The target is the 3-amino-5-hydroxybenzoic acid synthesis related protein from Actinomycetes.

Target sequence: MTTAVLFDLDGTIIDSEPIATQAFRAAYVECGGLGEAPVDRFLAMAGRPFEEIVAELRLPPAIVGRFRSRSQEQAHKVQIFPGMWRVLTEAARRGARIGVITGKDRPRTEHVMSLLGLTSVCHDLVTPSDPPRPKPAPDGVWWLCERFDVAPRNAILIGDSCADIAAGNAAGVRTVACLWGAGRLDDLKAEGPDQFVSSPWQLDAMLRDLLEDPS

Starting binder: DFKEQFKFLIKRLEEAFDPKTVKPIEDYYKKNPPSPKLLAGLQMLLNSKLDGDDDPEFQRDYIIKFIDDNPDFSEKDKKFLIKLIDLLVKK

Modelled complex:
């Protein structure tokens, strides 16, 4: 039996928040922003497509291009969270189909995944432009399940934001909330994930219990 | 660009491995710009050293598969990368 294990990228696999914050501040100022950049509000919407965040914050659309440029300049400084390489490679060894579902645009996602060696371990990728509706809607989760030929009941969505948990719950997949990323515990609890994990090592242990060891 | 990424990776590799074994790669690529695929392979090596030490032969084979899946790797890049990834299984 094949299991699909679907991951958010930012805040789940990769520790990108410092780079994203720096890029957002720079883009805000460079596009004529006054006062302090609304970083707290930006971070509260982590996991959603950046165009939607900009629209929600009522910021100039020009910020999108600038943010992406500044983020890409520093992408080489982004690192995989300690333990997550082991999670990914062990799940793949156990025959899981590994997908990434992200609020990040496709060019920046492919770039950072290539820099970090993730394209060799992740079997497929969905970005906001791929499904009819991005996270928190379930469409991207269904898209990956269909491409993997895996029923939703045999899929797991692992993420650090409310958008992840909402998308997975709406899709009818098992949802796992990661506590090392952007989402606050109380907000994640309210969204109703099936499980919480407090570290990549706890996640590894959970996935090892769910996935058959081929040896 | 690739120069900044390479400097960052070499620093991390020197911290994770014996600097003496990393030095020849650093010296060669100061004069011969590294390819994006070489940089990805070096990053996978670093990932495997930091997170994959409980099954180092699997991690080594995983990077070899990356090399094999990319036939446009230069022979020099392959040779350097293979030499370093063998360190994952060496005591």
């Amino acid at each position: 039996m094949t299991t699909a294990v679907l991951f958010d990228l930012d805040g789940t696999i990769i520790d990108s928040e410092p780079i994203a914050t720096q890029a957002f501040r720079a883009a805000y100022v460079e596009c004529g922003g006054l006062g302090e950049a609304p970083v707290d509000r930006f971070l509260a919407m982590a996991g959603r497509p950046f165009e939607e965040i900009v629209a929600e914050l009522r910021l100039p659309p020009a910020i999108v291009g600038r943010f992406r440029s500044r983020s890409q300049e520093q992408a080489h400084k982004v690192q995989i969270f300690p333990g997550m390489w082991r999670v990914l490679t062990e799940a793949a060894r156990r025959g899981a189909r590994i997908g990434v579902i992200t609020g990040k645009d496709r060019p920046r996602t492919e770039h950072v995944m290539s820099l970090l060696g993730l394209t060799s371990v992740c079997h497929d990728l969905v970005t906001p432009s791929d499904p009819p509706r991005p996270k928190p809607a379930p469409d991207g989760v269904w898209w990956l399940c269909e491409r993997f030929d895996v029923a939703p009941r045999n899929a797991i969505l692992i993420g650090d934001s409310c958008a992840d948990i909402a998308a997975g719950n709406a899709a009818g997949v098992r949802t796992v909330a990661c506590l090392w990323g952007a989402g606050r515990l109380d907000d994640l609890k309210a969204e109703g994930p099936d499980q919480f994990v407090s570290s990549p090592w706890q996640l590894d242990a959970m996935l090892r219990d769910l996935l058959e060891d081929p040896s | 660009d690739f120069k900044e990424q390479f400097k960052f990776l070499i620093k991390r590799l020197e911290e994770a491995f014996d600097p003496k074994t990393v030095k020849p790669i650093e010296d060669y690529y100061k004069k011969n710009p590294p390819s994006p695929k070489l940089l990805a392979g070096l990053q996978m090596l670093l990932n495997s050293k930091l997170d994959g030490d409980d099954d180092p032969e699997f991690q080594r084979d995983y990077i070899i598969k990356f090399i094999d899946d990319n036939p446009d790797f230069s022979e020099k890049d392959k040779k350097f990368l293979i030499k370093l990834i063998d360190l994952l299984v060496k005591k």

All structures here, and all gains, losses and ties in binding, are computed rather than measured.

## Round 1: Q43N

With the starting binder as the template, Q43N sharply decreases predicted affinity. Q43, on the binder's helix 3, rests against target L116. Asparagine keeps the amide but is one methylene shorter, so it may fall short of that surface. The mutant cannot be placed reliably on the target, so this is only an inference.

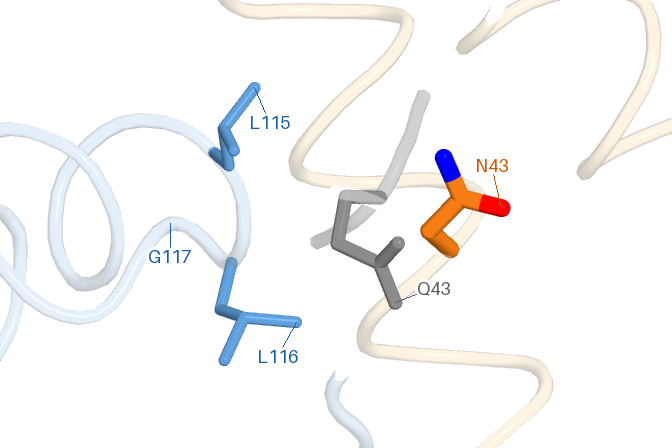
Q43N beside target L115, L116 and G117, with the old side chain gray, the new one orange and target residues blue. These views use one predicted model apiece and draw its polar contacts as dashes; a bond that most other predictions lack is treated as absent in the text.

## Round 2: R12W

R12W is predicted to impair binding severely. From helix 1, R12 lies against target Q79 and hydrogen bonds to it. A rigid, bulky indole probably cannot reproduce the reach and polar tip of arginine, although the mutant yields no trustworthy complex to inspect.

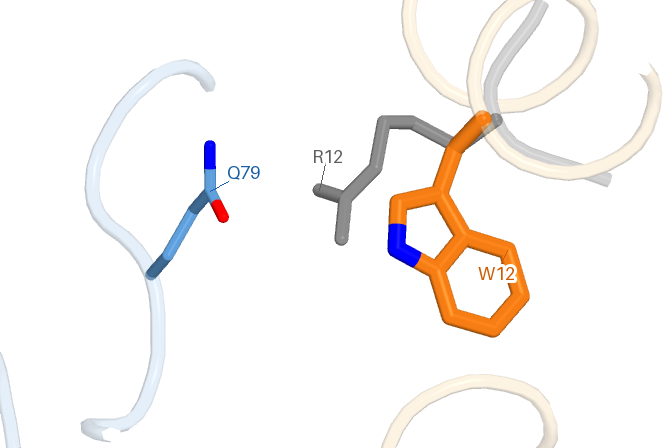
R12W near target Q79, with the mutant overlaid on the template's pose.

## Round 3: D51L

The D51L mutant is expected to be a much weaker binder. D51, in helix 3, fits against target G83 and W85 and hydrogen bonds to their backbone. Leucine has a similar branched shape, but its side chain cannot accept hydrogen bonds, which may be why no convincing bound arrangement emerges.

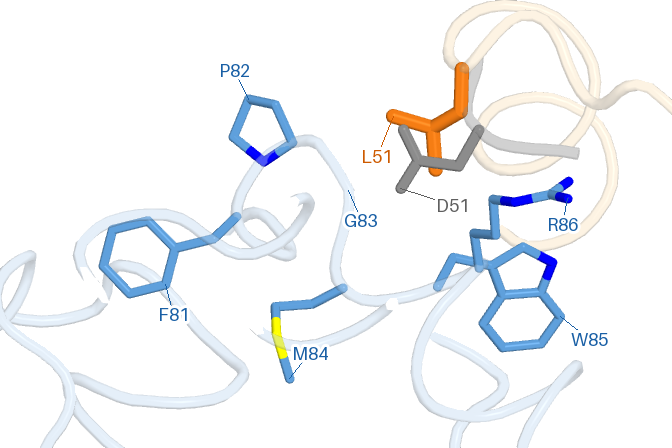
D51L beside the target stretch from F81 to R86.

## Round 4: D54T

D54T is computed to be unfavorable. This binder loop aspartate forms salt bridges with target R86 and R208, whereas threonine manages only a hydrogen bond to R86. A neutral hydroxyl seems a poor substitute for a negative charge beside these arginines.

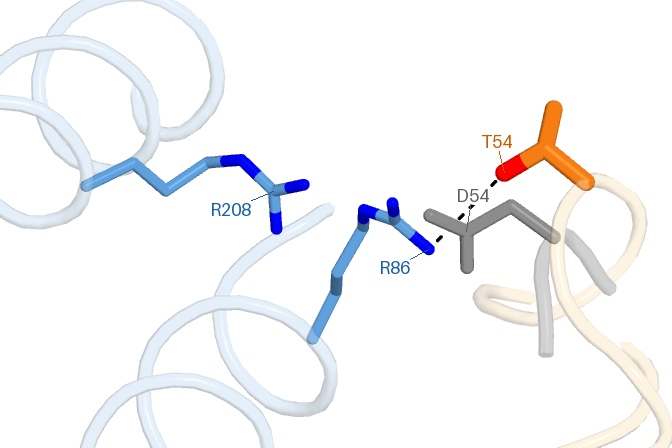
D54T with target R86 and R208.

## Round 5: Q5L+D55Q+F58D+Q59H

Predicted affinity decreases steeply with Q5L+D55Q+F58D+Q59H. In the template, Q5 of helix 1 touches target H76 and L115, while loop residue D55 has no stable partner. On helix 4, F58 covers target T89 and R93, and Q59 hydrogen bonds to target W85 and T89.

The mutant's placement is uncertain. Losing the ring at 58 or the amide at 59 could plausibly hurt, but the blame cannot be assigned to any single mutation.

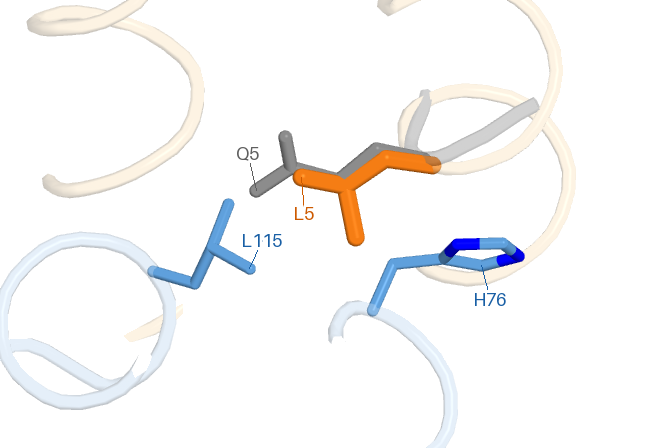
Q5L near target H76 and L115, with the mutant overlaid on the template's pose.

## Round 6: A40F

A40F is predicted to be harmless, with no clear benefit. A40, on helix 3, only grazes target S114 and G117, while phenylalanine settles against both and reaches S120. Binder D51 also gains a hydrogen bond to the backbone of target M84, but binder M44 and Y62 lose touch with target W85 and V121, respectively. These changes may cancel out, and the starting binder remains the template.

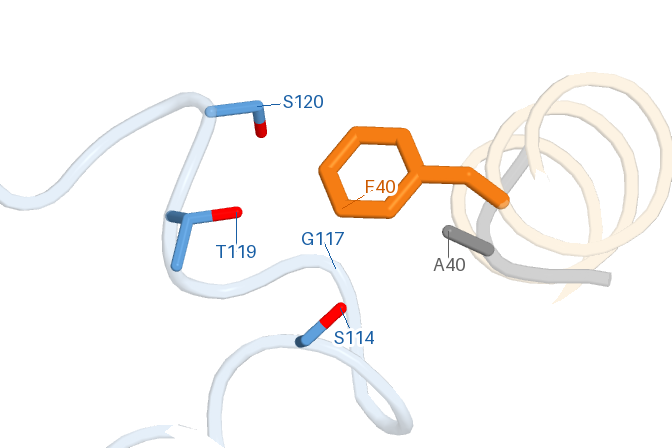
A40F with target S114, G117, T119 and S120.

## Round 7: P36E

P36E increases predicted affinity. The proline, in helix 3, makes no lasting contact with the target, whereas glutamate reaches out to hydrogen bond with target S114. That bond may explain the gain, though replacing proline could also relax the local backbone. This mutant becomes the template.

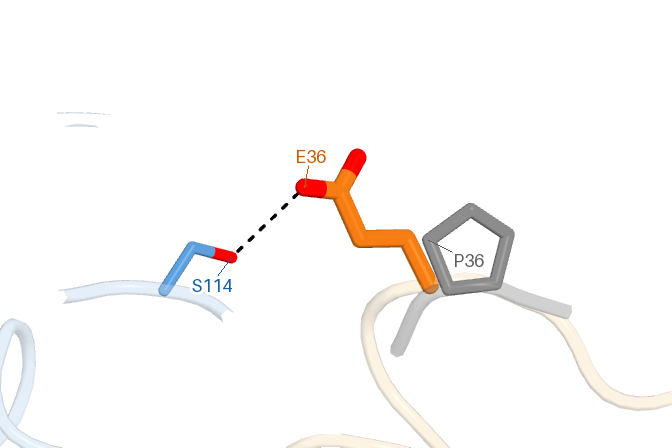
P36E with target S114.

## Round 8: R12Q

R12Q is predicted to be harmful. Arginine's hydrogen bond and close fit with target Q79 give way to a glancing contact, and binder F66 comes away from target S120. Glutamine can form hydrogen bonds but is shorter. Together with R12W, this suggests that the position needs arginine's length, flexibility and perhaps charge, so R12 stays.

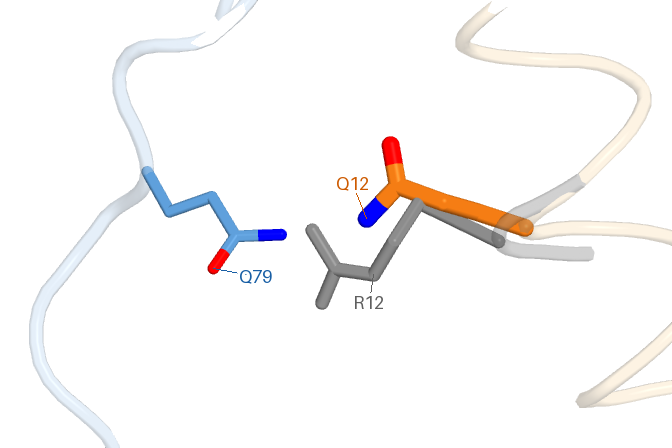
R12Q with target Q79.

## Round 9: Y62L

Y62L is predicted to improve binding. On helix 4, Y62 lies against target T89 and V121 and hydrogen bonds to the backbone of S120. Leucine keeps only the T89 contact, and binder F66 also leaves S120, so the local contacts do not explain the gain.

In the binder's loop, however, D54 gains a salt bridge to target R208, as seen in the starting design, and D55 gains one to R93, despite approaching the like-charged target E90. Perhaps the smaller side chain lets the acidic loop seat better. Y62L joins P36E in the template.

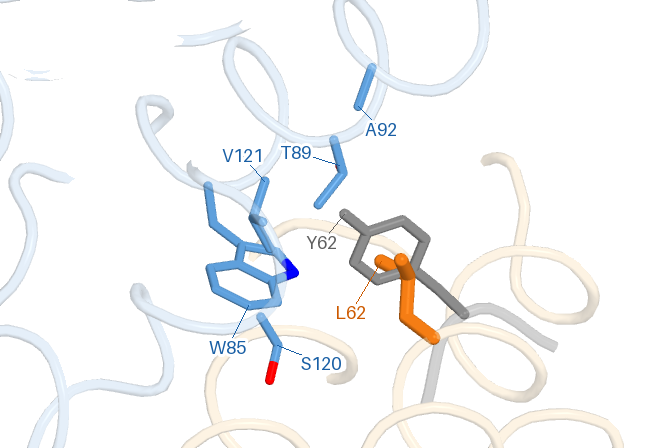
Y62L among target W85, T89, A92, S120 and V121.

## Round 10: Q5Y+M44I+Q59I+I85L

The combination Q5Y+M44I+Q59I+I85L is computed to be highly unfavorable. Y5 keeps glutamine's contact with target H76, adds L115 and hydrogen bonds to the L115 backbone. I44, in helix 3, touches target W85, G117 and S120 just as methionine does. Binder position 85, in helix 5, has no steady partner on the target either way.

I59 loses glutamine's hydrogen bonds to target W85 and T89. Elsewhere, binder S48 gains a hydrogen bond to W85 and binder D55 moves away from target E90, but binder D53 loses a salt bridge to target R86. Q59I is a natural suspect, although it is not tested alone. The set is discarded.

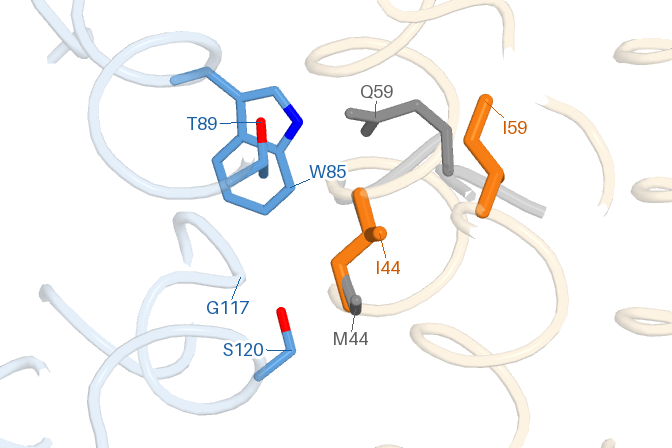
M44I and Q59I with target W85, T89, G117 and S120.

## Round 11: Q43N

On the updated template, Q43N again gives a large decrease in predicted affinity. Q43 still leans on target L116, and the shorter amide again leaves the binding mode unresolved. The same result in both backgrounds suggests that reach matters here, and that P36E and Y62L cannot make up for its loss.

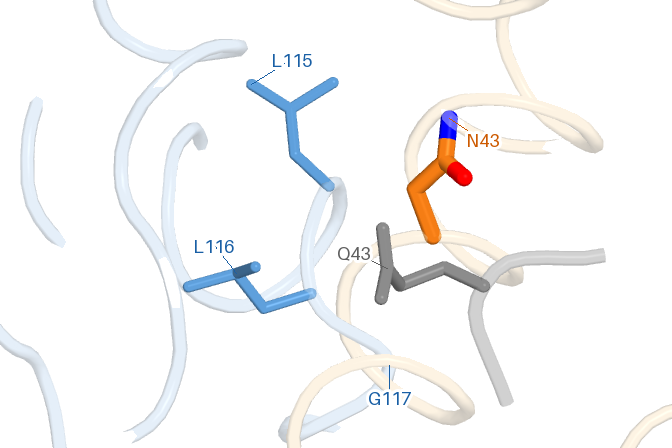
Q43N near target L115, L116 and G117, with the mutant overlaid on the template's pose.

## Round 12: E4K+Q5Y+F58Y+D69K

With E4K+Q5Y+F58Y+D69K, the design is expected to be a stronger binder. On helix 1, K4 lies against target H76, which E4 only brushes, and Y5 extends glutamine's H76 contact to A75 and L115. On helix 4, Y58 preserves the ring's contacts with target T89 and R93, while position 69 remains without a stable partner. Binder E36 and L39 also gain contact with target L115, and Q43 gains a hydrogen bond to target Q79.

Fuller coverage of H76 and L115 is a plausible explanation, but no mutation earns the credit alone, and Q5Y also belongs to the unfavorable set in round 10. All four enter the template.

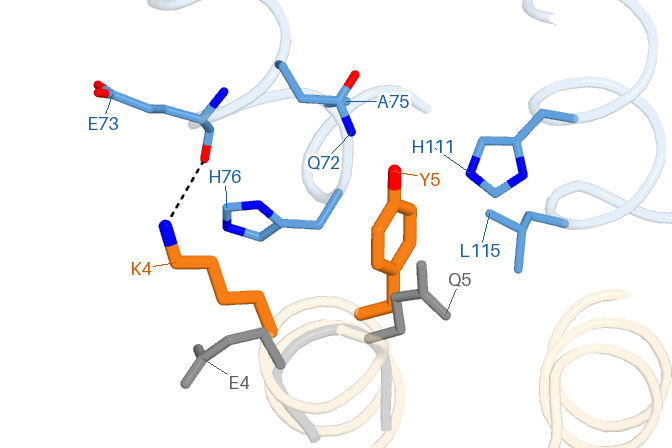
Q5Y and E4K with target Q72, E73, A75, H76, H111 and L115.

## Round 13: D51R

D51R is predicted to be very harmful. In this template, D51 nestles against target G83, W85 and R86, hydrogen bonds to the G83 backbone, and uses its own backbone to bond with R86. The mutant has no dependable docked position. Arginine probably crowds the site and repels R86, and like leucine it lacks aspartate's acceptor oxygens.

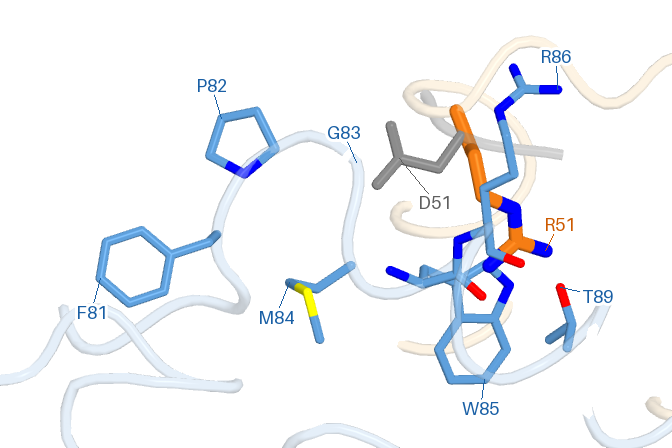
D51R near target F81 through R86 and T89, with the mutant overlaid on the template's pose.

## Round 14: E57A

Predicted affinity decreases with E57A. Neither residue at this helix 4 position makes sustained contact with the target, though binder L39 loses its contact with target L115. The contacts offer no clear explanation, and E57 is retained.

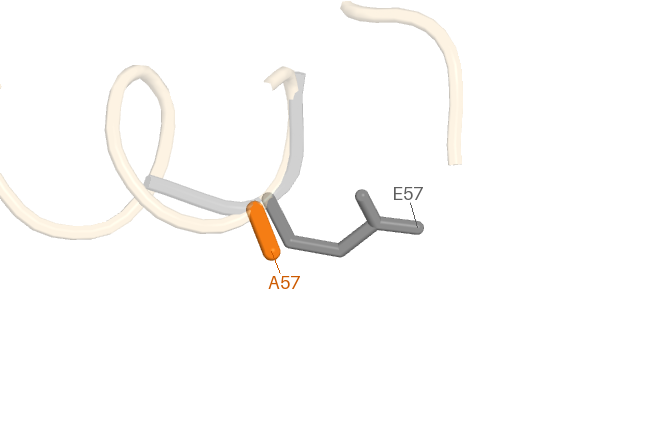
E57A, with no target residue close enough to be drawn.

## Round 15: N47Q

N47Q is predicted to impair binding. N47, in helix 3, sits against target W85 and hydrogen bonds to the L116 backbone. Glutamine keeps W85 and adds target I80, but loses that bond. On helix 1, Y5 trades its contact with target A75 for a hydrogen bond to the L115 backbone, and F8 loses target H76 and K77. The extra methylene may misplace the amide and nudge the binder out of position, so the template keeps N47.

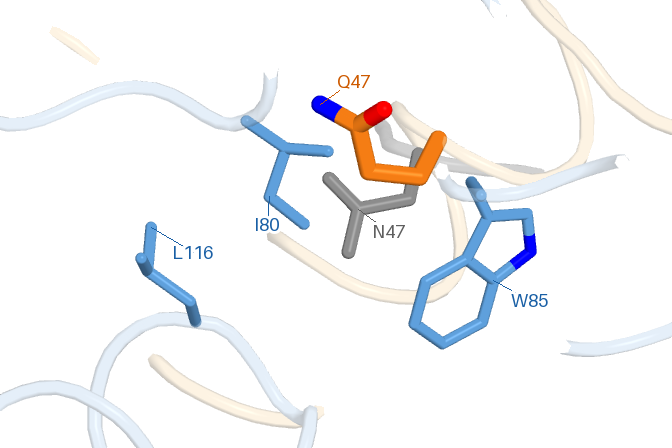
N47Q with target I80, W85 and L116.

## The final design and what the target wants

The best design is the round 12 template, which carries E4K+Q5Y+P36E+F58Y+Y62L+D69K. Its interface is modelled with confidence, and it is expected to be a much stronger binder than the starting design.

Final sequence: DFKKYFKFLIKRLEEAFDPKTVKPIEDYYKKNPPSEKLLAGLQMLLNSKLDGDDDPEYQRDLIIKFIDKNPDFSEKDKKFLIKLIDLLVKK

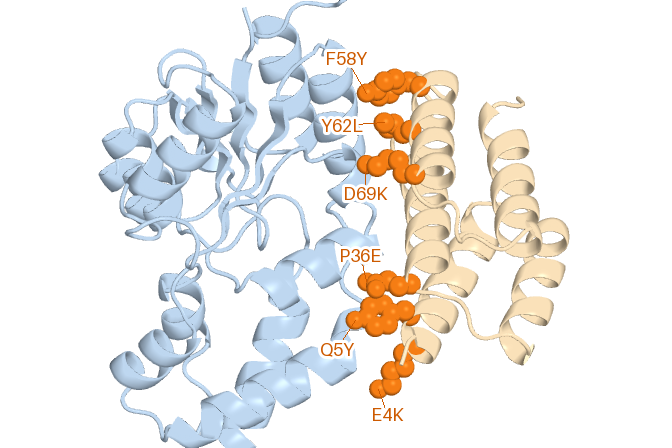
The final complex, with the target pale blue, the binder pale orange and side chains that differ from the start as orange spheres.

On binder helix 3, the predictions favor polar side chains of exact length: glutamine at 43 against target L115, L116 and Q79, asparagine at 47 for the L116 backbone, and aspartate at 51 for the backbone around G83. Nearby, binder M44 covers target W85, G117 and S120. Glutamate is favored over proline at 36, where its hydrogen bond partner in the final model is target H111.

On helix 1, they favor arginine at 12 for target Q79, with K4, Y5 and F8 gathered around target H76. In the binder's loop, D53, D54 and D55 supply negative charge for target R86, R208 and R93. On helix 4, the favored design has an aromatic ring at 58, glutamine at 59 to bond with target W85 and T89, and leucine in place of tyrosine at 62. The evidence at 4, 5, 44, 58 and 59 is less certain, since those positions change only in combinations.

The predictions argue against shortening 43, lengthening 47, putting leucine or arginine at 51, replacing R12 with tryptophan or glutamine, and removing the acid at 54 or 57. Extra contact alone, as with phenylalanine at 40, does not ensure higher predicted affinity.